# Redesigning a minibinder for an MmcQ/YjbR family protein

The target is an MmcQ/YjbR family DNA-binding protein from Intrasporangiaceae.

Target sequence: MELGTIRYHALAKEGAWVDAPWEDQEVAKVADKVFCFLSDTWIGVKCAPSREEADEWLHRFPDDATPMPYLRQHGWNSLRLHGGIPDDQLEEAVDESYRLVVDGLPVARRPHGWSAVTGEATGQEAQ

Starting binder: GGEPYSPVFGPNAGRMSPEEAVRRVRRLWEMAVDIDEEELERAEREAVRDVKRLRAEAEAEEAAQ

Backbone model:
Amino acid sequence: MELGTIRYHALAKEGAWVDAPWEDQEVAKVADKVFCFLSDTWIGVKCAPSREEADEWLHRFPDDATPMPYLRQHGWNSLRLHGGIPDDQLEEAVDESYRLVVDGLPVARRPHGWSAVTGEATGQEAQ
Amino acid sequence: GGEPYSPVFGPNAGRMSPEEAVRRVRRLWEMAVDIDEEELERAEREAVRDVKRLRAEAEAEEAAQ
């Protein structure tokens, strides 16, 4: 999968915005939290609430998934772009990361119209 | 070999100071986790070890040329 495609997927999430915490690192955020690290060859995403669950990606994709440095204890993996991970599973990983990060936000900081069941927000404020 | 993706180090990692590596790990944790100070200190020490290793590797490569 191309970086531009997965970036577009991440930024389509309600409340998503792009930040550059340092010059050579682009991230997708919701509120003040990162849910996707972006690079030409890998993305960084929270795959699960815990390392143990997140390790299932390493078993399924041993050549393309690895624990993300410094964040591995919190269920983050680096997932190779242009490798053996199917495009739809890369997109699902971004979706799950967004859901997990939003679930960790205070209710007041969550995107409007958020549904924990669907893992999506509508962008429409309830009137 | 290329290294797996690193959220802290890029292609200029051999020139990064330990102080900058610590700042980046702290910023990374502020953006990505609820901070546990003990875990953060361990991650900061890991980053310092990593930058020292990467600098030593860059110096050795330079000397071999």

Every structure and effect described here comes from computational prediction, not measurement.

## 1. What does Ala32→Glu do?

Ala32, in the binder's second helix, rests against target Leu71. The modelled interface is essentially unchanged, so the starting binder remains the template. Glu32 hydrogen-bonds to target Trp76, but losing the Leu71 contact and a backbone bond elsewhere may cancel the gain.

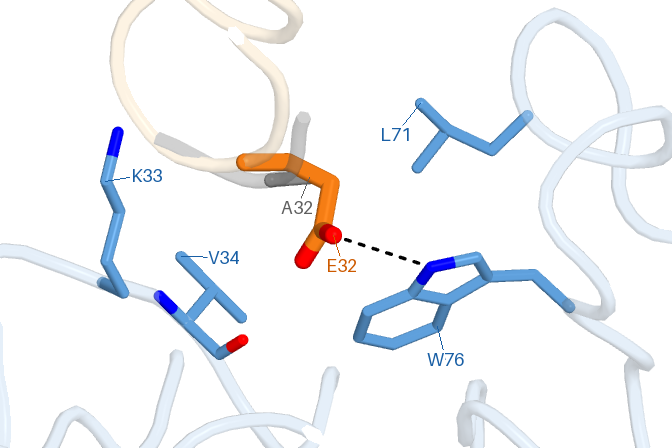
Ala32→Glu near target Leu71 and Trp76, with the old side chain gray, the new one orange and target residues blue. Only one of the repeated predictions is pictured each time, with dashes for its possible hydrogen bonds; the text goes by what most predictions agree on, which may be fewer bonds.

## 2. How do Pro7→Leu and Ala43→Val fare?

Pro7, in the first helix, touches target Phe37, Met68 and Pro69 and makes a backbone hydrogen bond to target Trp22. Ala43, in the third, grazes target Tyr70.

The modelled interface improves greatly, and this becomes the template. Leu7 nestles among target Phe37, Trp42 and Met68, while Val43 meets Tyr70. Both plausibly bury more nonpolar surface, though their contributions cannot be separated.

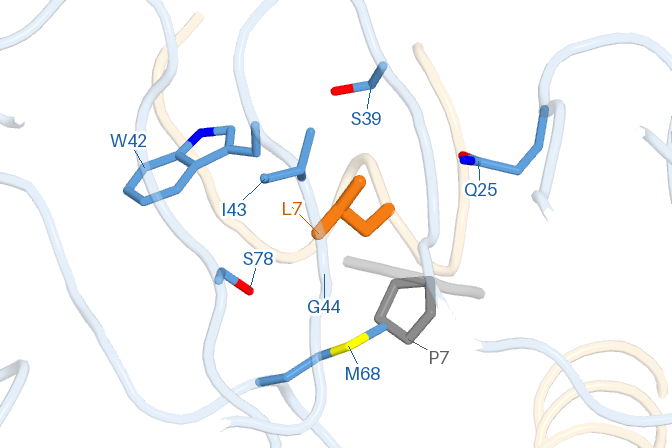
Pro7→Leu with target Trp42, Ile43 and Met68.

## 3. What follows from Ser6→Ala, Arg24→Ile and Leu28→Gln?

Ser6 brushes target Gln25 and Ser39. In the second helix, Arg24 lies on target Trp22 and forms a salt bridge with target Asp24, while Leu28 contacts target Phe37 and Leu71.

The combination is computed to be unfavorable. Ile24 and Gln28 keep the nonpolar contacts, but the salt bridge goes, and Gln28 finds no hydrogen-bond partner on the target. An unpaired amide might be costly, but no change is isolated.

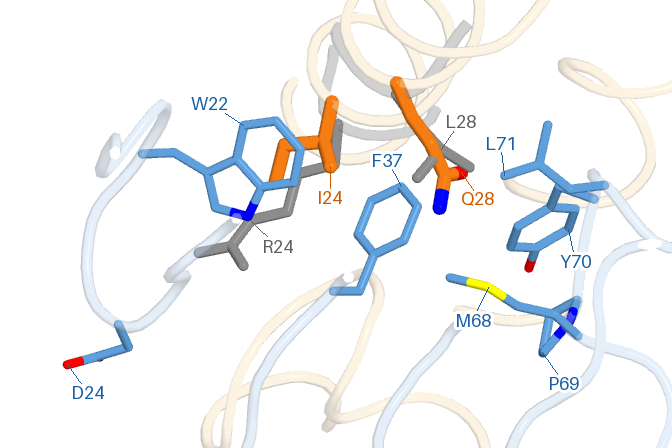
Leu28→Gln and Arg24→Ile with target Trp22, Asp24, Phe37 and Leu71.

## 4. What about Gly2→Glu with Arg24→Phe?

Gly2, near the binder's N-terminus, skims target Trp42, and Arg24 engages target Trp22 and Asp24. Here the modelled interface deteriorates. Glu2 makes no lasting contact, and Phe24 keeps Trp22 without the salt bridge. The ring may fit poorly, or the added acid may disfavor an already acidic target.

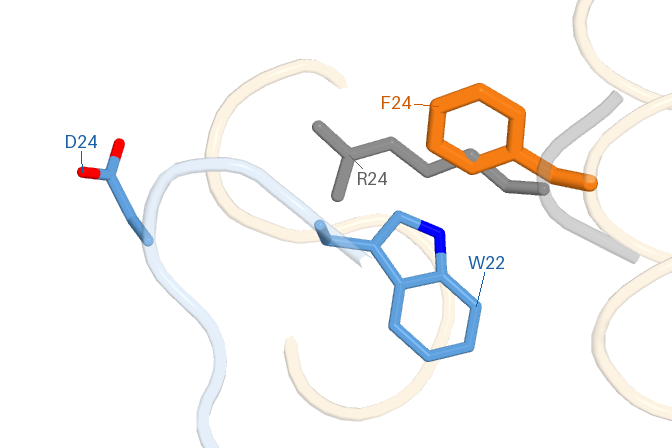
Arg24→Phe beside target Trp22 and Asp24.

## 5. How do Gly2→Glu, Tyr5→Leu and Met31→Ile combine?

Gly2 is peripheral, and Tyr5 leans on target Pro69 and Tyr70. Met31, in the second helix, touches target Pro21, Trp22, Lys29 and Val34, and its backbone hydrogen-bonds with that of Val34.

The result is computed to be unfavorable. Glu2 again lacks a partner, Leu5 keeps the same neighbors, and Ile31 loses only Trp22. These modest shifts identify no clear cause.

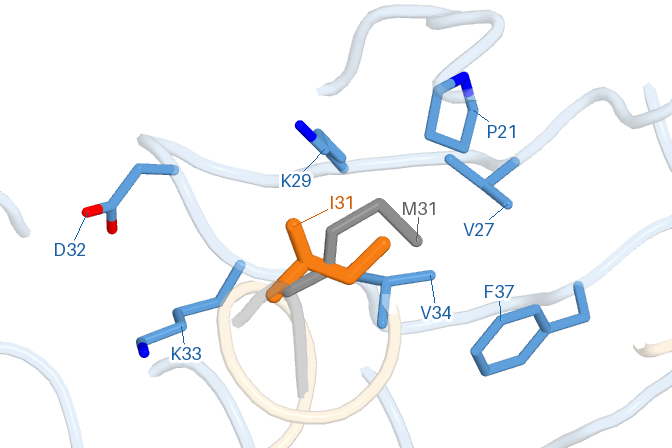
Met31→Ile with target Pro21, Lys29 and Val34.

## 6. What comes of Val25→Gly, Ala32→Leu and Glu39→Gln?

Val25 touches target Tyr70, Ala32 sits against target Leu71 and Trp76, and Glu39 hydrogen-bonds to target His74.

The modelled interface deteriorates sharply. Gln39 keeps its bond and Leu32 also reaches target Phe37, but Gly25 loses Tyr70. Binder Trp29 loses its hold on target Tyr70, Leu71 and His74. Glycine may loosen the second helix, or leucine may displace it.

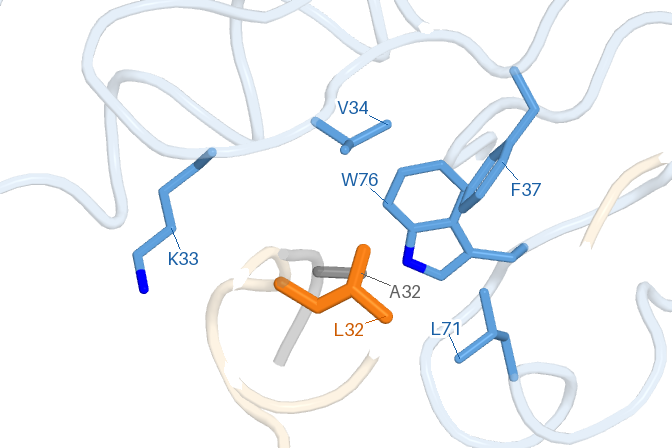
Ala32→Leu with target Phe37, Leu71 and Trp76.

## 7. What happens with Arg27→Ile, Leu28→Gln and Met31→Ile?

All lie in the second helix. Arg27 contacts target Pro21 and Trp22, Leu28 meets target Phe37 and Leu71, and Met31 spans target Pro21, Trp22, Lys29 and Val34.

Together they are computed to be favorable and give the new template. Ile27 lies on Trp22, and Ile31 retains Lys29 and Val34. Gln28 keeps its neighbors, adds Trp22 and hydrogen-bonds to the backbone of target Pro69. That bond, absent in design 3, may help the amide fit, although credit belongs to the set.

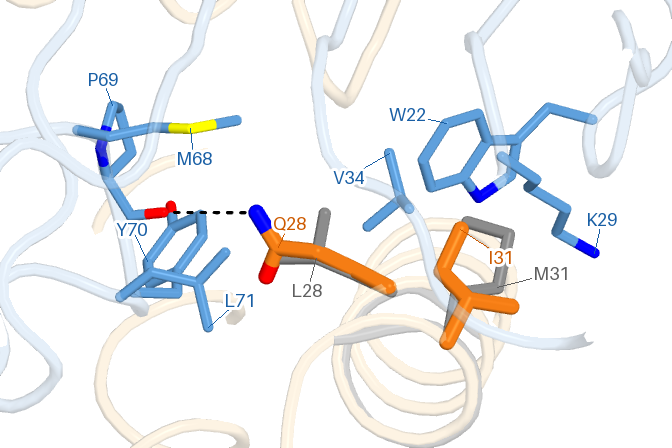
Met31→Ile and Leu28→Gln with target Lys29, Val34, Pro69 and Leu71.

## 8. What is the effect of Gly2→Ala?

Gly2 has only a glancing contact with target Trp42. The modelled interface holds about level, and the template stays. Ala2 makes no stable contact, suggesting that a methyl group matters little here.

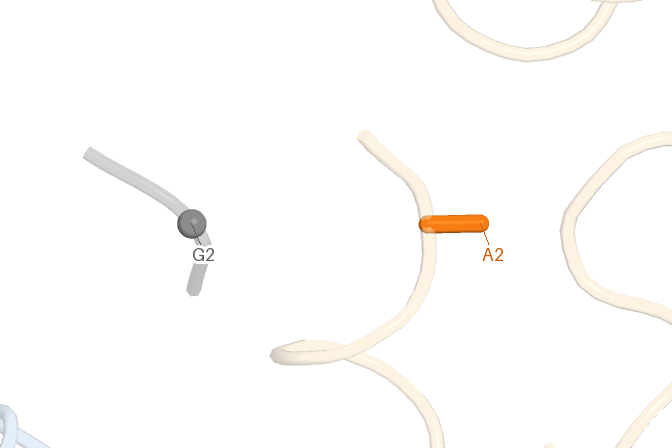
Gly2→Ala with the old binder laid onto the new pose and no target residue close enough to draw.

## 9. How does Arg24→Ile fare alone?

Arg24 lies against target Trp22, bonds to it through the backbone, and pairs with target Asp24. The modelled interface improves, and the change enters the template.

Ile24 keeps only the packing against Trp22. Meanwhile, binder Val8 gains a backbone hydrogen bond to Trp22, and binder Ile27 reaches target Pro21. A compact side chain may let this target loop settle closer. The salt bridge appears dispensable in this setting, so its loss need not explain designs 3 and 4.

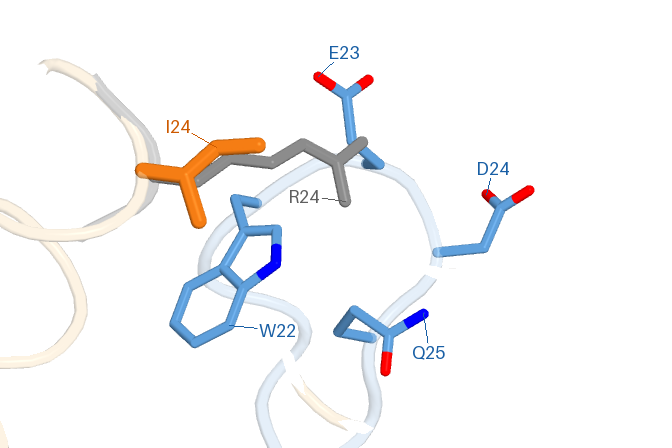
Arg24→Ile beside target Trp22 and Asp24.

## 10. What do Gly14→Arg, Ile24→Arg and Val33→Pro bring?

Gly14 occupies a loop with no steady target contact, and Ile24 rests on target Trp22. Val33, just past the second helix, touches target His74 and makes a backbone hydrogen bond to target Lys33.

The set is computed to be strongly unfavorable. Arg14 has no target partner, Arg24 regains no salt bridge, and Pro33 trades its predecessor's contacts for target Trp76. Undoing design 9 probably contributes, and rigid proline may reshape the loop.

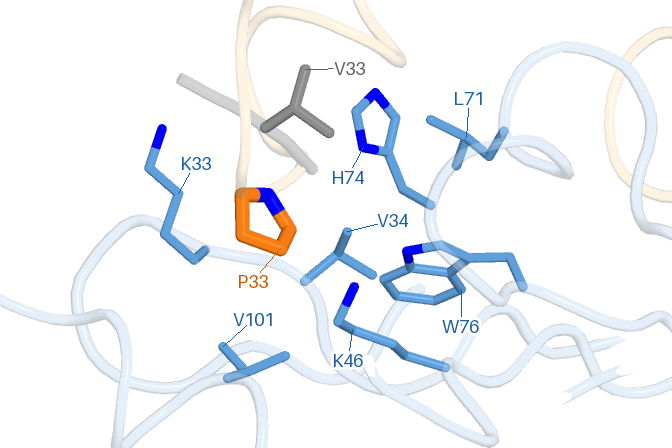
Val33→Pro with target Lys33, His74 and Trp76.

## 11. What results from Leu7→Asp and Ile31→Gln?

Leu7 sits among target Phe37, Trp42, Ile43 and Met68, and Ile31 against target Pro21, Lys29 and Val34.

A large deterioration of the modelled interface follows. Asp7 hydrogen-bonds to Trp42 but leaves the rest of its pocket, and Gln31 bonds to Lys29 but stops packing against Val34. Binder Gln28 also loses its bond to target Pro69. The new hydrogen bonds seem poor compensation for lost hydrophobic burial.

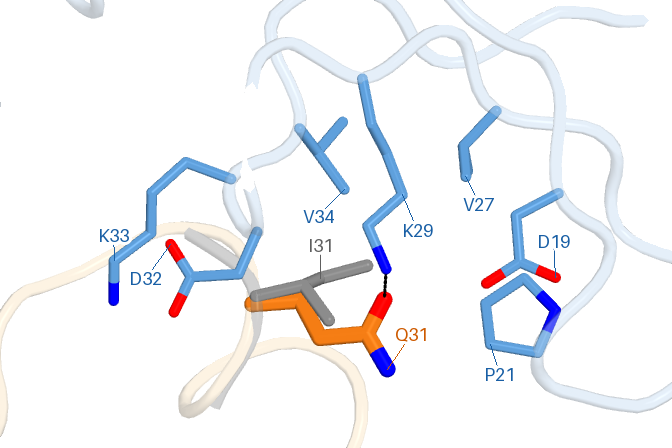
Ile31→Gln with target Pro21, Lys29 and Val34.

## 12. Where do Gly2→Pro and Glu39→Gly lead?

Gly2 brushes target Trp42 and Arg80, while Glu39, in the third helix, hydrogen-bonds to target His74.

The pair is computed to be favorable and is carried forward. Neither new residue holds a target contact, but binder Asp36 takes over the His74 bond and binder Ala32 meets target Trp76. Removing the glutamate may allow closer seating, though Pro2 could also contribute.

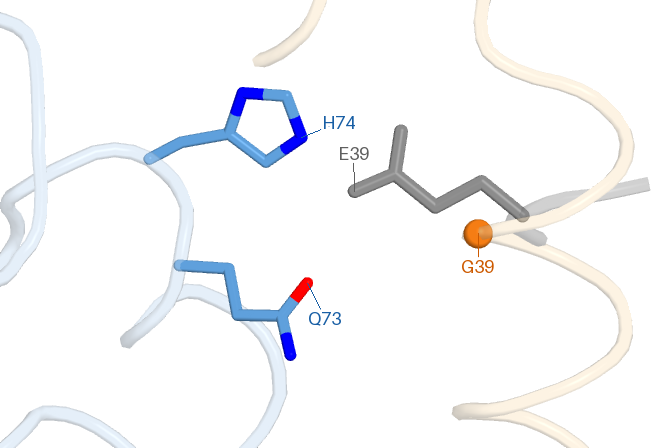
Glu39→Gly near target Gln73 and His74.

## 13. What do Trp29→Leu and Ala32→Tyr do?

Trp29 hydrogen-bonds to the backbone of target Tyr70 and lies against that residue, Leu71 and His74. Ala32 touches target Leu71 and Trp76.

The modelled interface deteriorates severely, and the binder cannot be placed reliably. Leucine lacks tryptophan's ring NH and tyrosine may crowd position 32, but both explanations are tentative.

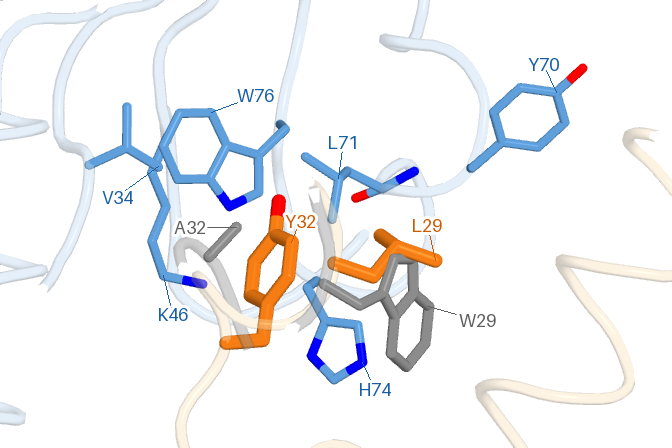
Ala32→Tyr and Trp29→Leu laid onto the earlier pose, with target Tyr70, Leu71, His74 and Trp76.

## 14. And Phe9→Leu with Ala32→Glu?

Phe9 contacts target Tyr70, and Ala32 target Leu71 and Trp76. This design is computed to be highly unfavorable, with no dependable binding arrangement. Glu32 was neutral in design 1, so either the Phe9 ring matters or the current template tolerates glutamate less well.

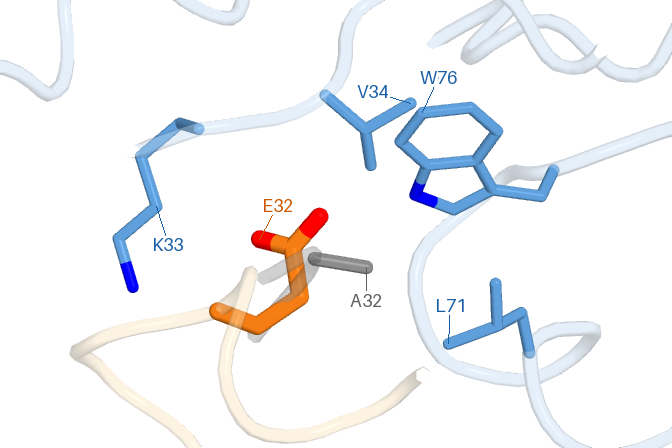
Ala32→Glu laid onto the earlier pose, near target Leu71 and Trp76.

## 15. How do Val8→Leu, Ala32→His and Glu46→Arg fare?

Val8 touches target Pro69 and Tyr70, with a backbone bond to target Trp22. Ala32 meets target Leu71 and Trp76, and Glu46 flanks Tyr70.

The modelled interface deteriorates markedly. Arg46 keeps Tyr70, Leu8 adds target Phe37 and Met68 but loses the Trp22 bond, and His32 shifts to target Val34. Binder Val25 loses Tyr70 and binder Gln28 its Pro69 bond, suggesting that extra bulk unseats the second helix.

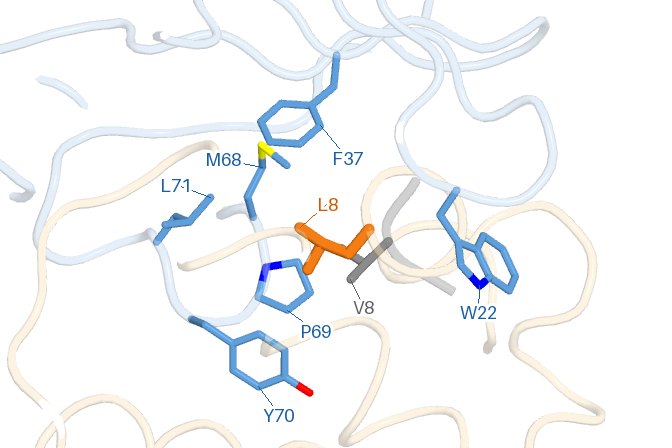
Val8→Leu with target Trp22, Phe37, Met68, Pro69 and Tyr70.

## 16. What follows from Glu30→Asp, Glu46→Ile and Asp50→Gly?

Glu30 makes a backbone hydrogen bond to target Lys33. In the third helix, Glu46 borders target Tyr70 and Asp50 hydrogen-bonds to it.

These changes are computed to be very unfavorable and leave the binder's placement uncertain. Glycine cannot make aspartate's side-chain bond and may weaken the helix, but the cause is unresolved.

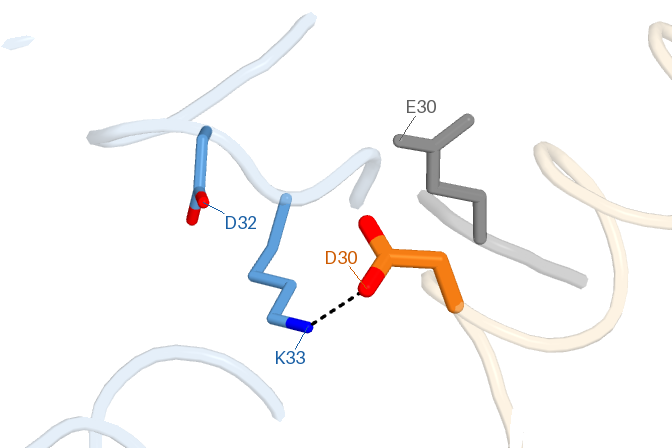
Glu30→Asp near target Asp32 and Lys33.

## 17. What about Ile31→Gln with Asp34→Tyr?

Ile31 contacts target Pro21, Lys29 and Val34, while Asp34, in a loop, grazes target Lys33.

The modelled interface deteriorates. Gln31 again hydrogen-bonds to Lys29, and Tyr34 touches target Lys33 and Gly104 and bonds to the backbone of target Val101. The added contacts do not explain the decline. Design 11 also hints that position 31 prefers a nonpolar residue, though neither isolates it.

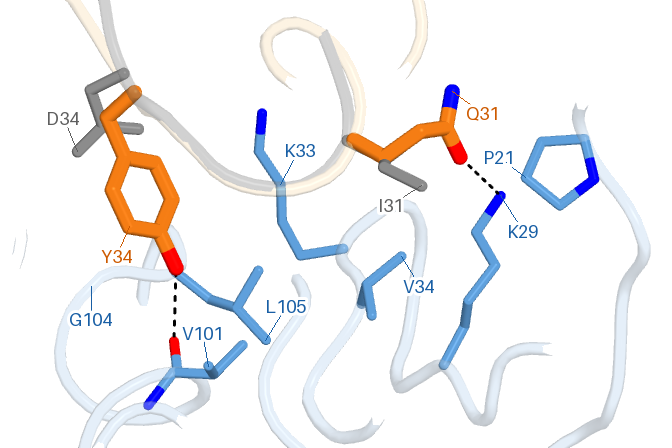
Ile31→Gln and Asp34→Tyr with target Lys29, Lys33, Val34 and Val101.

## What does this target want from a binder?

Design 12 is the best overall, with a confidently modelled interface greatly improved over the start. It carries Gly2→Pro, Pro7→Leu, Arg24→Ile, Arg27→Ile, Leu28→Gln, Met31→Ile, Glu39→Gly and Ala43→Val.

Final binder: GPEPYSLVFGPNAGRMSPEEAVRIVRIQWEIAVDIDEEGLERVEREAVRDVKRLRAEAEAEEAAQ

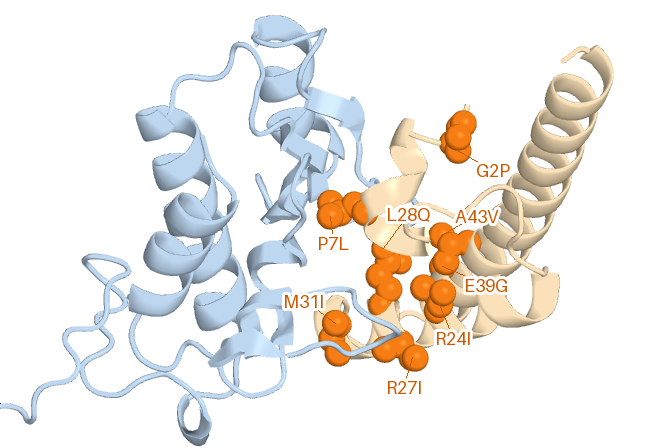
The final complex, with the target pale blue, the binder pale orange and side chains that differ from the start as orange spheres.

The predictions favor nonpolar binder residues at several sites: Leu7 among target Phe37, Trp42, Ile43 and Met68; Ile24 and Ile27 on target Trp22; and Ile31 against target Val34. They also favor surrounding target Tyr70 with binder Tyr5, Val8, Phe9, Val25, Trp29 and Val43.

Polar groups appear useful where they have a partner: binder Gln28 and Trp29 with the backbone of target Pro69 and Tyr70, Asp36 with target His74, and Asp50 with target Tyr70.

The predictions lean against polar residues at binder positions 7 and 31, bulk at 32, proline at 33, and trimming the side chains around target Tyr70. These warnings are provisional, since each rests on combined changes. Among the improvements, only Arg24→Ile is shown on its own.